# Side-chain replacements in a minibinder against TraW

A methionine on a loop marked one end of the binding site, offering its flexible, nonpolar side chain to the binder's first and last helices. It belonged to the target, a bacterial Type-F conjugative transfer system protein TraW N-terminal domain-containing protein. The binder was a helical minibinder of 82 residues.

Target sequence: MRRQLGALLLALVVWPASAKDLGTVGHLFPIAEPDLLGFIGQRLKTLRDSGELDRLQREAVARVKAHAVRPTPVAGLTPATKDRVYRYDPTFTVGETIRDMSGHVIARAGEKINPLDRVSYSETLYFIDGDSKVQMGWIRQQIKGGQNFKVILVKGNIHDTSIALDEPVYFDQYGTLTTKFGFEHTPVRITRDGRALRVEEVALK

Starting binder sequence: MTLSDVIERLIEILKEHPGDGMPVDYDRLREIAREAKRTEGTGDVRPARKALDILKSHKHFLPDPDVFTIYLLLVAYVRENS

All structures and effects on binding described here were a model's predictions, presumably reasonable but never measured. Each trial made one replacement in the working design, meaning the best variant so far, and was judged against it.

## Helix 5 and the target surface from F92 to V119

Helix 5 of the binder lay along a largely nonpolar surface formed by target F92, I98, I106, I113, P115 and V119, together with the loop methionine, M101.

Trial 1 made the replacement L72Y. In this variant, predicted recognition of the target was far poorer. The leucine had rested against target I106. Tyrosine kept that contact and added a hydrogen bond to target R118, while binder F61 reached target L177. These gains did not explain the result, although the larger, more polar ring may have fitted the site badly.

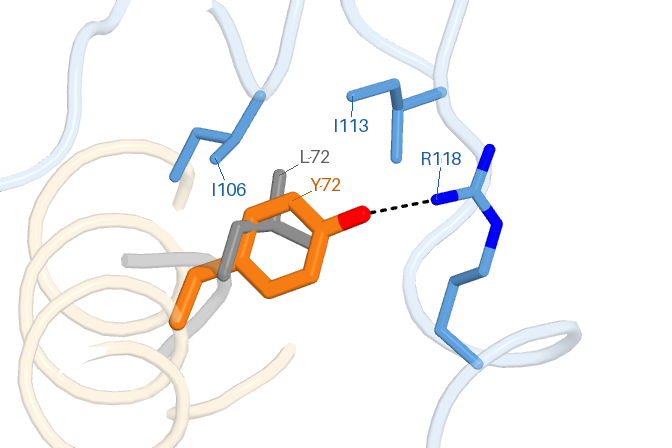
L72Y beside target I106, I113 and R118, with the old side chain in gray, the new one in orange and target residues in blue. Only one of the repeated predictions is pictured each time, with dashes for its possible hydrogen bonds; the text goes by what most predictions agree on, which may be fewer bonds.

Trial 2, Y71R, probably left the binder holding the target less tightly, according to the model. Both side chains touched target V119, but the variant lost the hydrogen bonds from the binder's S57 backbone to target K150 and from binder K59 to the target's S120 backbone. A charged, flexible arginine was plausibly a poorer partner for valine than an aromatic ring had been.

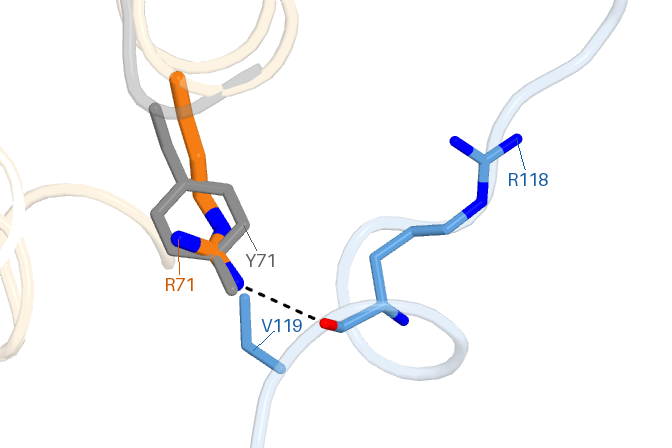
Y71R beside target R118 and V119.

In trial 3, L73I rendered the modelled binder neither more nor less sticky toward the target. Isoleucine lay against target I98 as leucine had, suggesting that either branching pattern served at this size. A tie did not displace the working design, so leucine stayed.

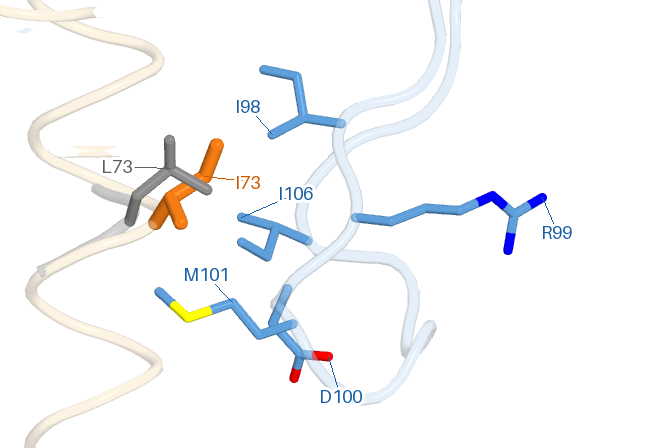
L73I with target I98, R99, D100, M101 and I106.

Once F68I was made in trial 4, the binder was expected to grip more loosely than the working design. Phenylalanine had nestled among target F92, I113, P115, R118 and V119. Of these, isoleucine reached only F92 and P115. The binder shifted, bringing its L72 against target R118 and its L73 against target I106, but this apparently did not make up for the missing ring.

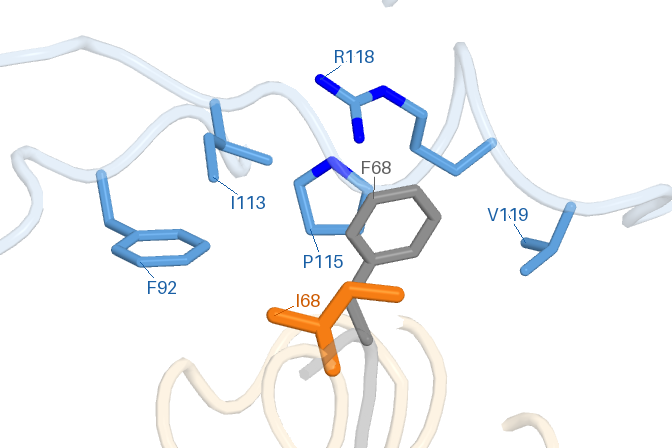
F68I among target F92, I113, P115, R118 and V119.

For E80W, in trial 5, the model reported greatly impaired binding. The glutamate had sat near the like charge of target D100. Tryptophan removed that pairing and leaned on target H104, but binder L3 lost its contact with target M101. Any relief from repulsion may have been outweighed by placing so much bulk beside this target loop.

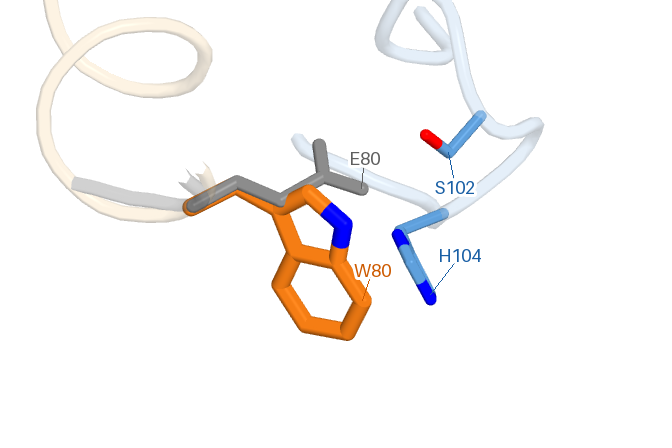
E80W near target S102 and H104, with the old binder superimposed on the new pose.

Trial 6 tested F68W, and computed recognition of the target was far poorer. Tryptophan met the same target residues as phenylalanine, although binder L3 again parted from target M101. Taken with F68I, this suggested a site matched to phenylalanine, with isoleucine too small to span it and tryptophan too large to settle comfortably.

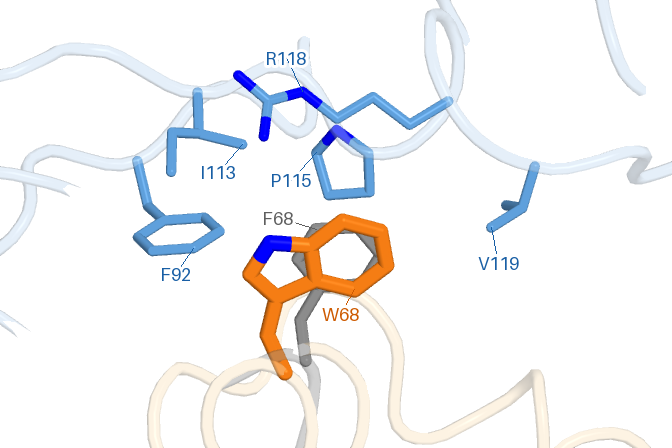
F68W among target F92, I113, P115, R118 and V119.

In trial 7, L73F was predicted to leave the binder attached far less tightly. Leucine's packing against target I98 gave way to glancing contacts with target R99, D100 and I106, and binder L3 and V6 both came away from target M101. Since isoleucine had been tolerated, the position seemed to need a compact aliphatic side chain. The starting sequence remained the working design.

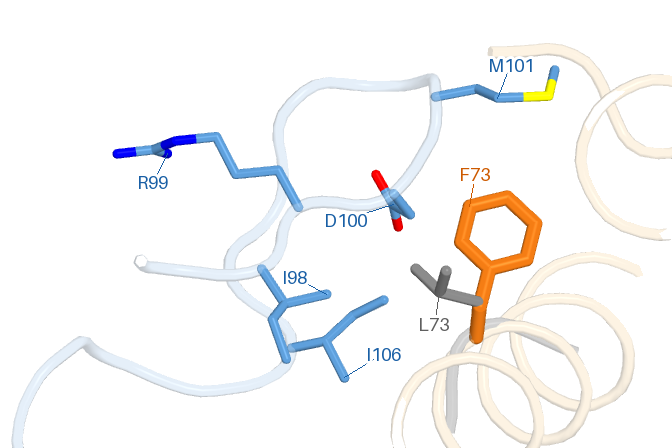
L73F with target I98, R99, D100, M101 and I106.

## The junction of helices 4 and 5

Trial 8 placed D64Y in the loop between these binder helices, rendering the binder about as sticky as before in the prediction. Aspartate had only grazed target K180, whereas tyrosine lay against both L177 and K180 of the target. The added contact brought no clear benefit, and the replacement was not kept.

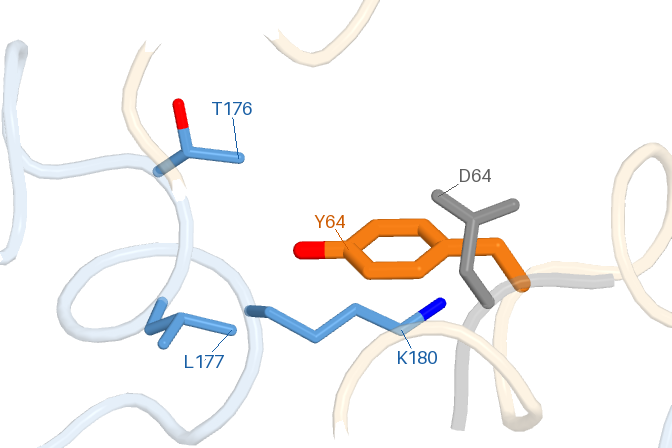
D64Y beside target T176, L177 and K180.

With P63F made in trial 9, the binder was expected to grip far more tightly than the working design. Proline, in helix 4, had scarcely reached target L197. Phenylalanine packed among target P90, L116, Y121 and L197, and its backbone formed a hydrogen bond to target K180. The likely explanation was that the ring filled a hydrophobic pocket that proline had left largely empty. P63F entered the working design.

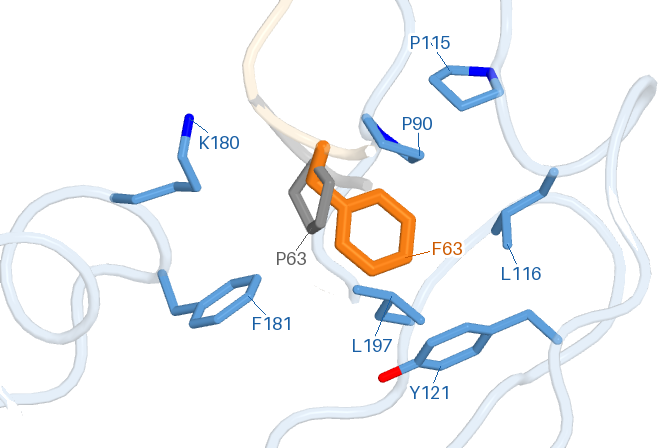
P63F among target P90, P115, L116, Y121, K180, F181 and L197.

## The loop after helix 1

The model's output for trial 10, P23T, was essentially unaltered binding. Proline had rested on target Y170, while threonine found no lasting partner. Elsewhere, binder A76 gained contact with target I106 and binder H60 lost contact with target L177. The proline's packing appeared dispensable, but threonine offered no advantage and was set aside.

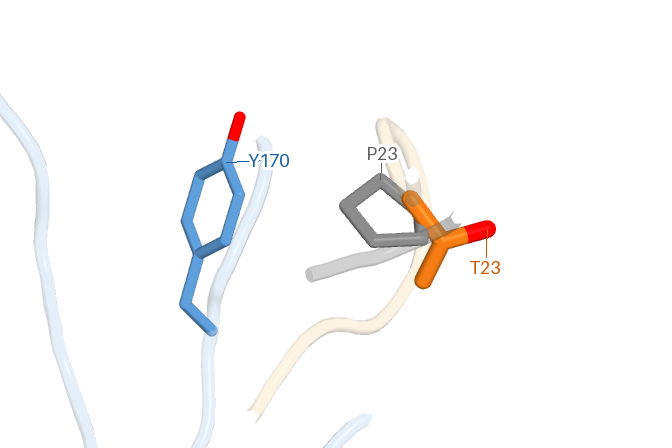
P23T beside target Y170.

In the G19H variant of trial 11, predicted recognition of the target was intact. A hydrogen bond between the backbones of the glycine and target Q173 disappeared, and histidine merely brushed target F171. That bond apparently contributed little on balance. The working design kept its glycine.

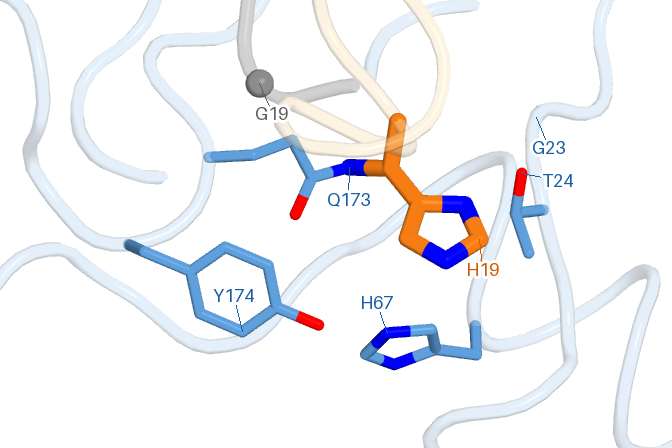
G19H with target G23, T24, H67, Q173 and Y174, the old binder superimposed on the new pose.

Trial 12, G21Y, probably left binding just as tight, by the model's estimate. Glycine's backbone hydrogen bond with target F171 was exchanged for tyrosine packing against target V69. Binder P23 gained contact with target P168, and binder H58 and H60 engaged target Y170. In return, binder P18 left target Y174, binder H60 left target L177, and binder F63 lost its hydrogen bond to target K180. The gains and losses may have cancelled, and the replacement was not adopted.

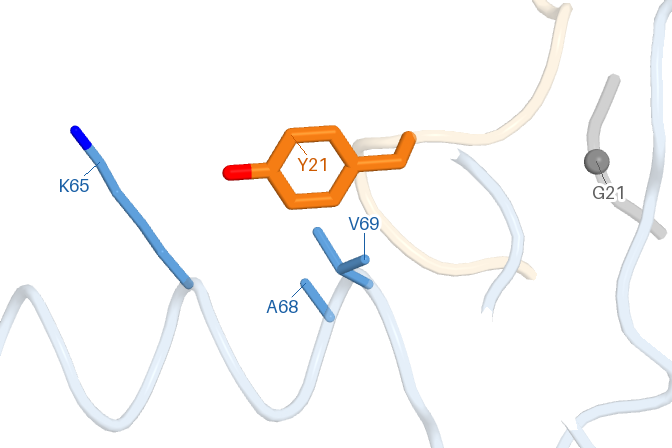
G21Y near target K65, A68 and V69, with the old binder superimposed on the new pose.

In trial 13, P23W made no appreciable difference to the binder's computed stickiness. Where proline had touched target Y170, tryptophan spread over target S162, P168, V169 and Y170 and formed a hydrogen bond to the V169 backbone. The binder shifted, bringing its H58 and H60 to target Y170 and its F63 to target F181, while its P18 and H60 left target Y174 and L177, respectively. Thus neither removing nor enlarging the contact at binder position 23 had mattered much, and proline stayed.

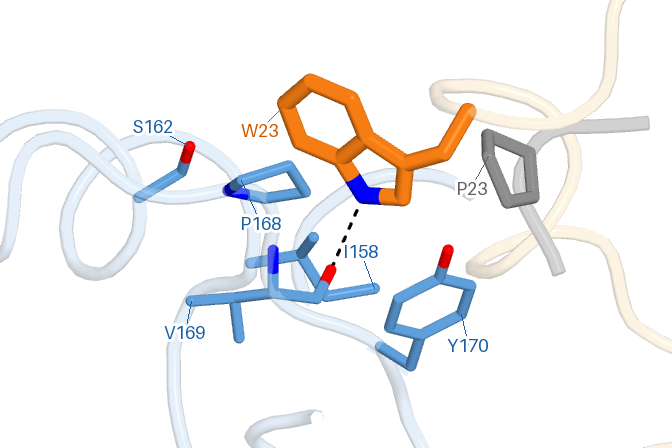
P23W with target I158, S162, P168, V169 and Y170.

## Helix 4 and the pocket beside target L197

After F63A was made in trial 14, the binder was predicted to grip more loosely than the working design. Alanine touched target Y88 and K180 but gave up the packing against target P90, L116, Y121 and L197, along with the backbone hydrogen bond to K180. The binder also moved, and its S57 lost the hydrogen bond to target K150. Both proline and alanine had now fared worse than phenylalanine, supporting the inference that filling the pocket mattered. Binder F63 was retained.

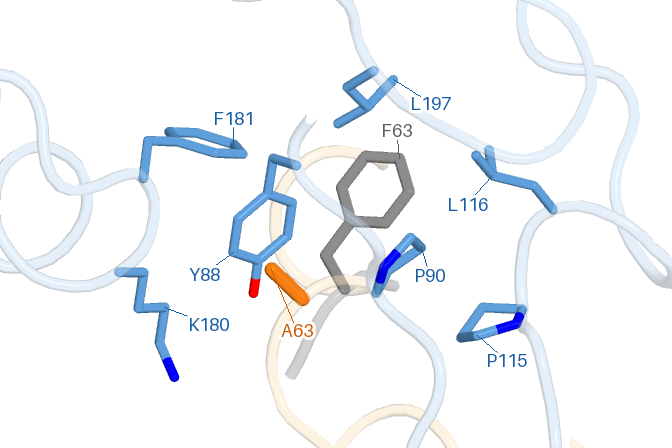
F63A among target Y88, P90, P115, L116, K180, F181 and L197.

## Helix 1 and its adjoining loop

For G21M, in trial 15, the model returned about the same binding. The backbone hydrogen bond with target F171 was lost, and methionine made no persistent contact of its own. Binder H58 and H60 engaged target Y170 and binder F63 reached target F181, while H60 left target L177. Like tyrosine, methionine was tolerated here but was not carried forward.

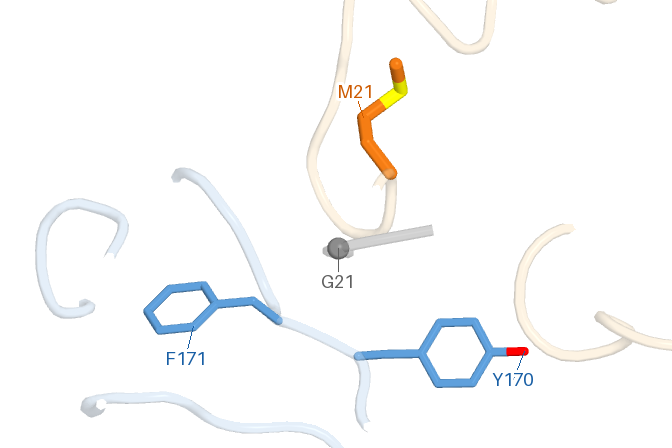
G21M beside target Y170 and F171.

Trial 16 introduced P18Y, and predicted recognition of the target was better. Proline, at the end of helix 1, had lain against target Y174. Tyrosine instead packed against T176 and L177 on a target helix. New hydrogen bonds ran from the backbone of binder H17 to target T176 and from those of binder D20 and G21 to target Q173, although binder H60 lost contact with target L177. The ring may have covered nonpolar surface while the removal of proline let the neighboring backbone settle against the target. P18Y joined the working design.

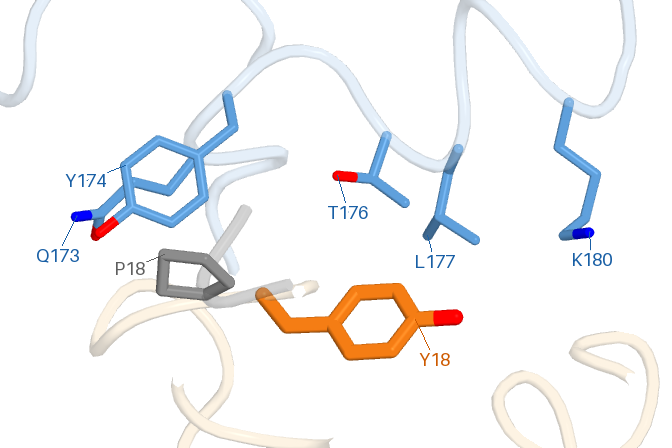
P18Y with target Q173, Y174, T176, L177 and K180.

In trial 17, L3P was expected to leave the binder holding on about as tightly. Proline touched target M101 as leucine had, though binder L73 and A76 lost their respective contacts with target I98 and I106. Proline is often accommodated in the first turn of a helix, which may explain the tolerance. Leucine was kept.

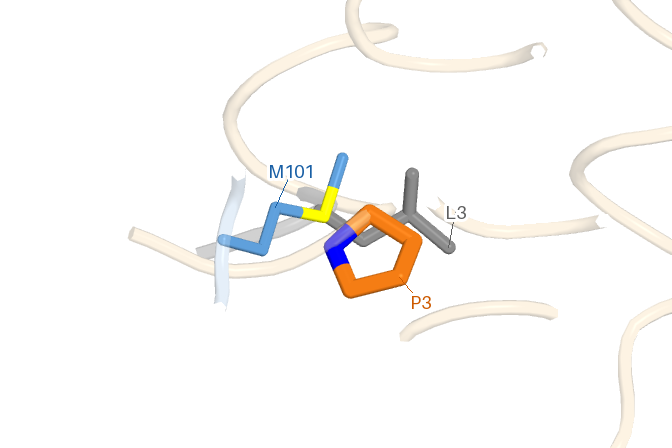
L3P beside target M101.

## The interface as a whole

The best design of the series carried P63F and P18Y. It was predicted to bind far better than the starting design, and its interface was modelled with confidence.

Final binder sequence: MTLSDVIERLIEILKEHYGDGMPVDYDRLREIAREAKRTEGTGDVRPARKALDILKSHKHFLFDPDVFTIYLLLVAYVRENS

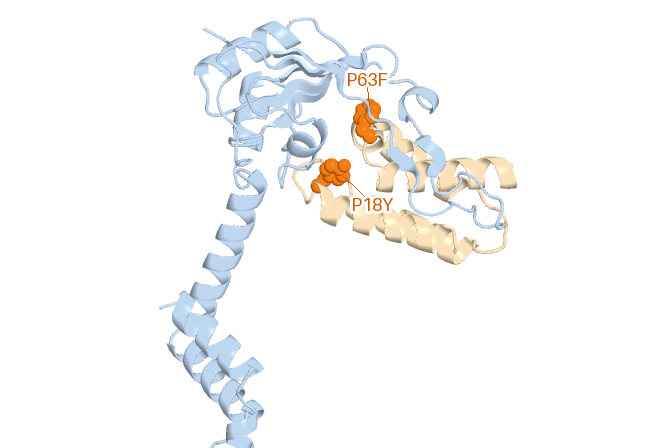
The whole final complex, with the target in pale blue, the binder in pale orange and the side chains changed by P18Y and P63F as orange spheres.

The predictions favored a binder anchored by well-fitted aromatic side chains: phenylalanine at position 63 for the pocket of target P90, L116, Y121 and L197, phenylalanine at 68 against target F92, I113 and P115, and tyrosine at 18 against target T176 and L177. Along helix 5, they preferred tyrosine to arginine at 71, leucine to tyrosine at 72, and leucine or isoleucine at 73. Binder positions 3, 19, 21, 23 and 64 accepted the replacements tried without clear gain, even where contacts were added.

The changes to avoid, by these predictions, were shrinking the binder's anchors at 63 and 68 and placing larger aromatic side chains at 68, 72, 73 or 80. At 68, 73 and 80, that extra bulk also came with a loss of contact between binder helix 1 and target M101. The modelled target favored a ring where nonpolar space lay open, and side chains of about the original size along helix 5.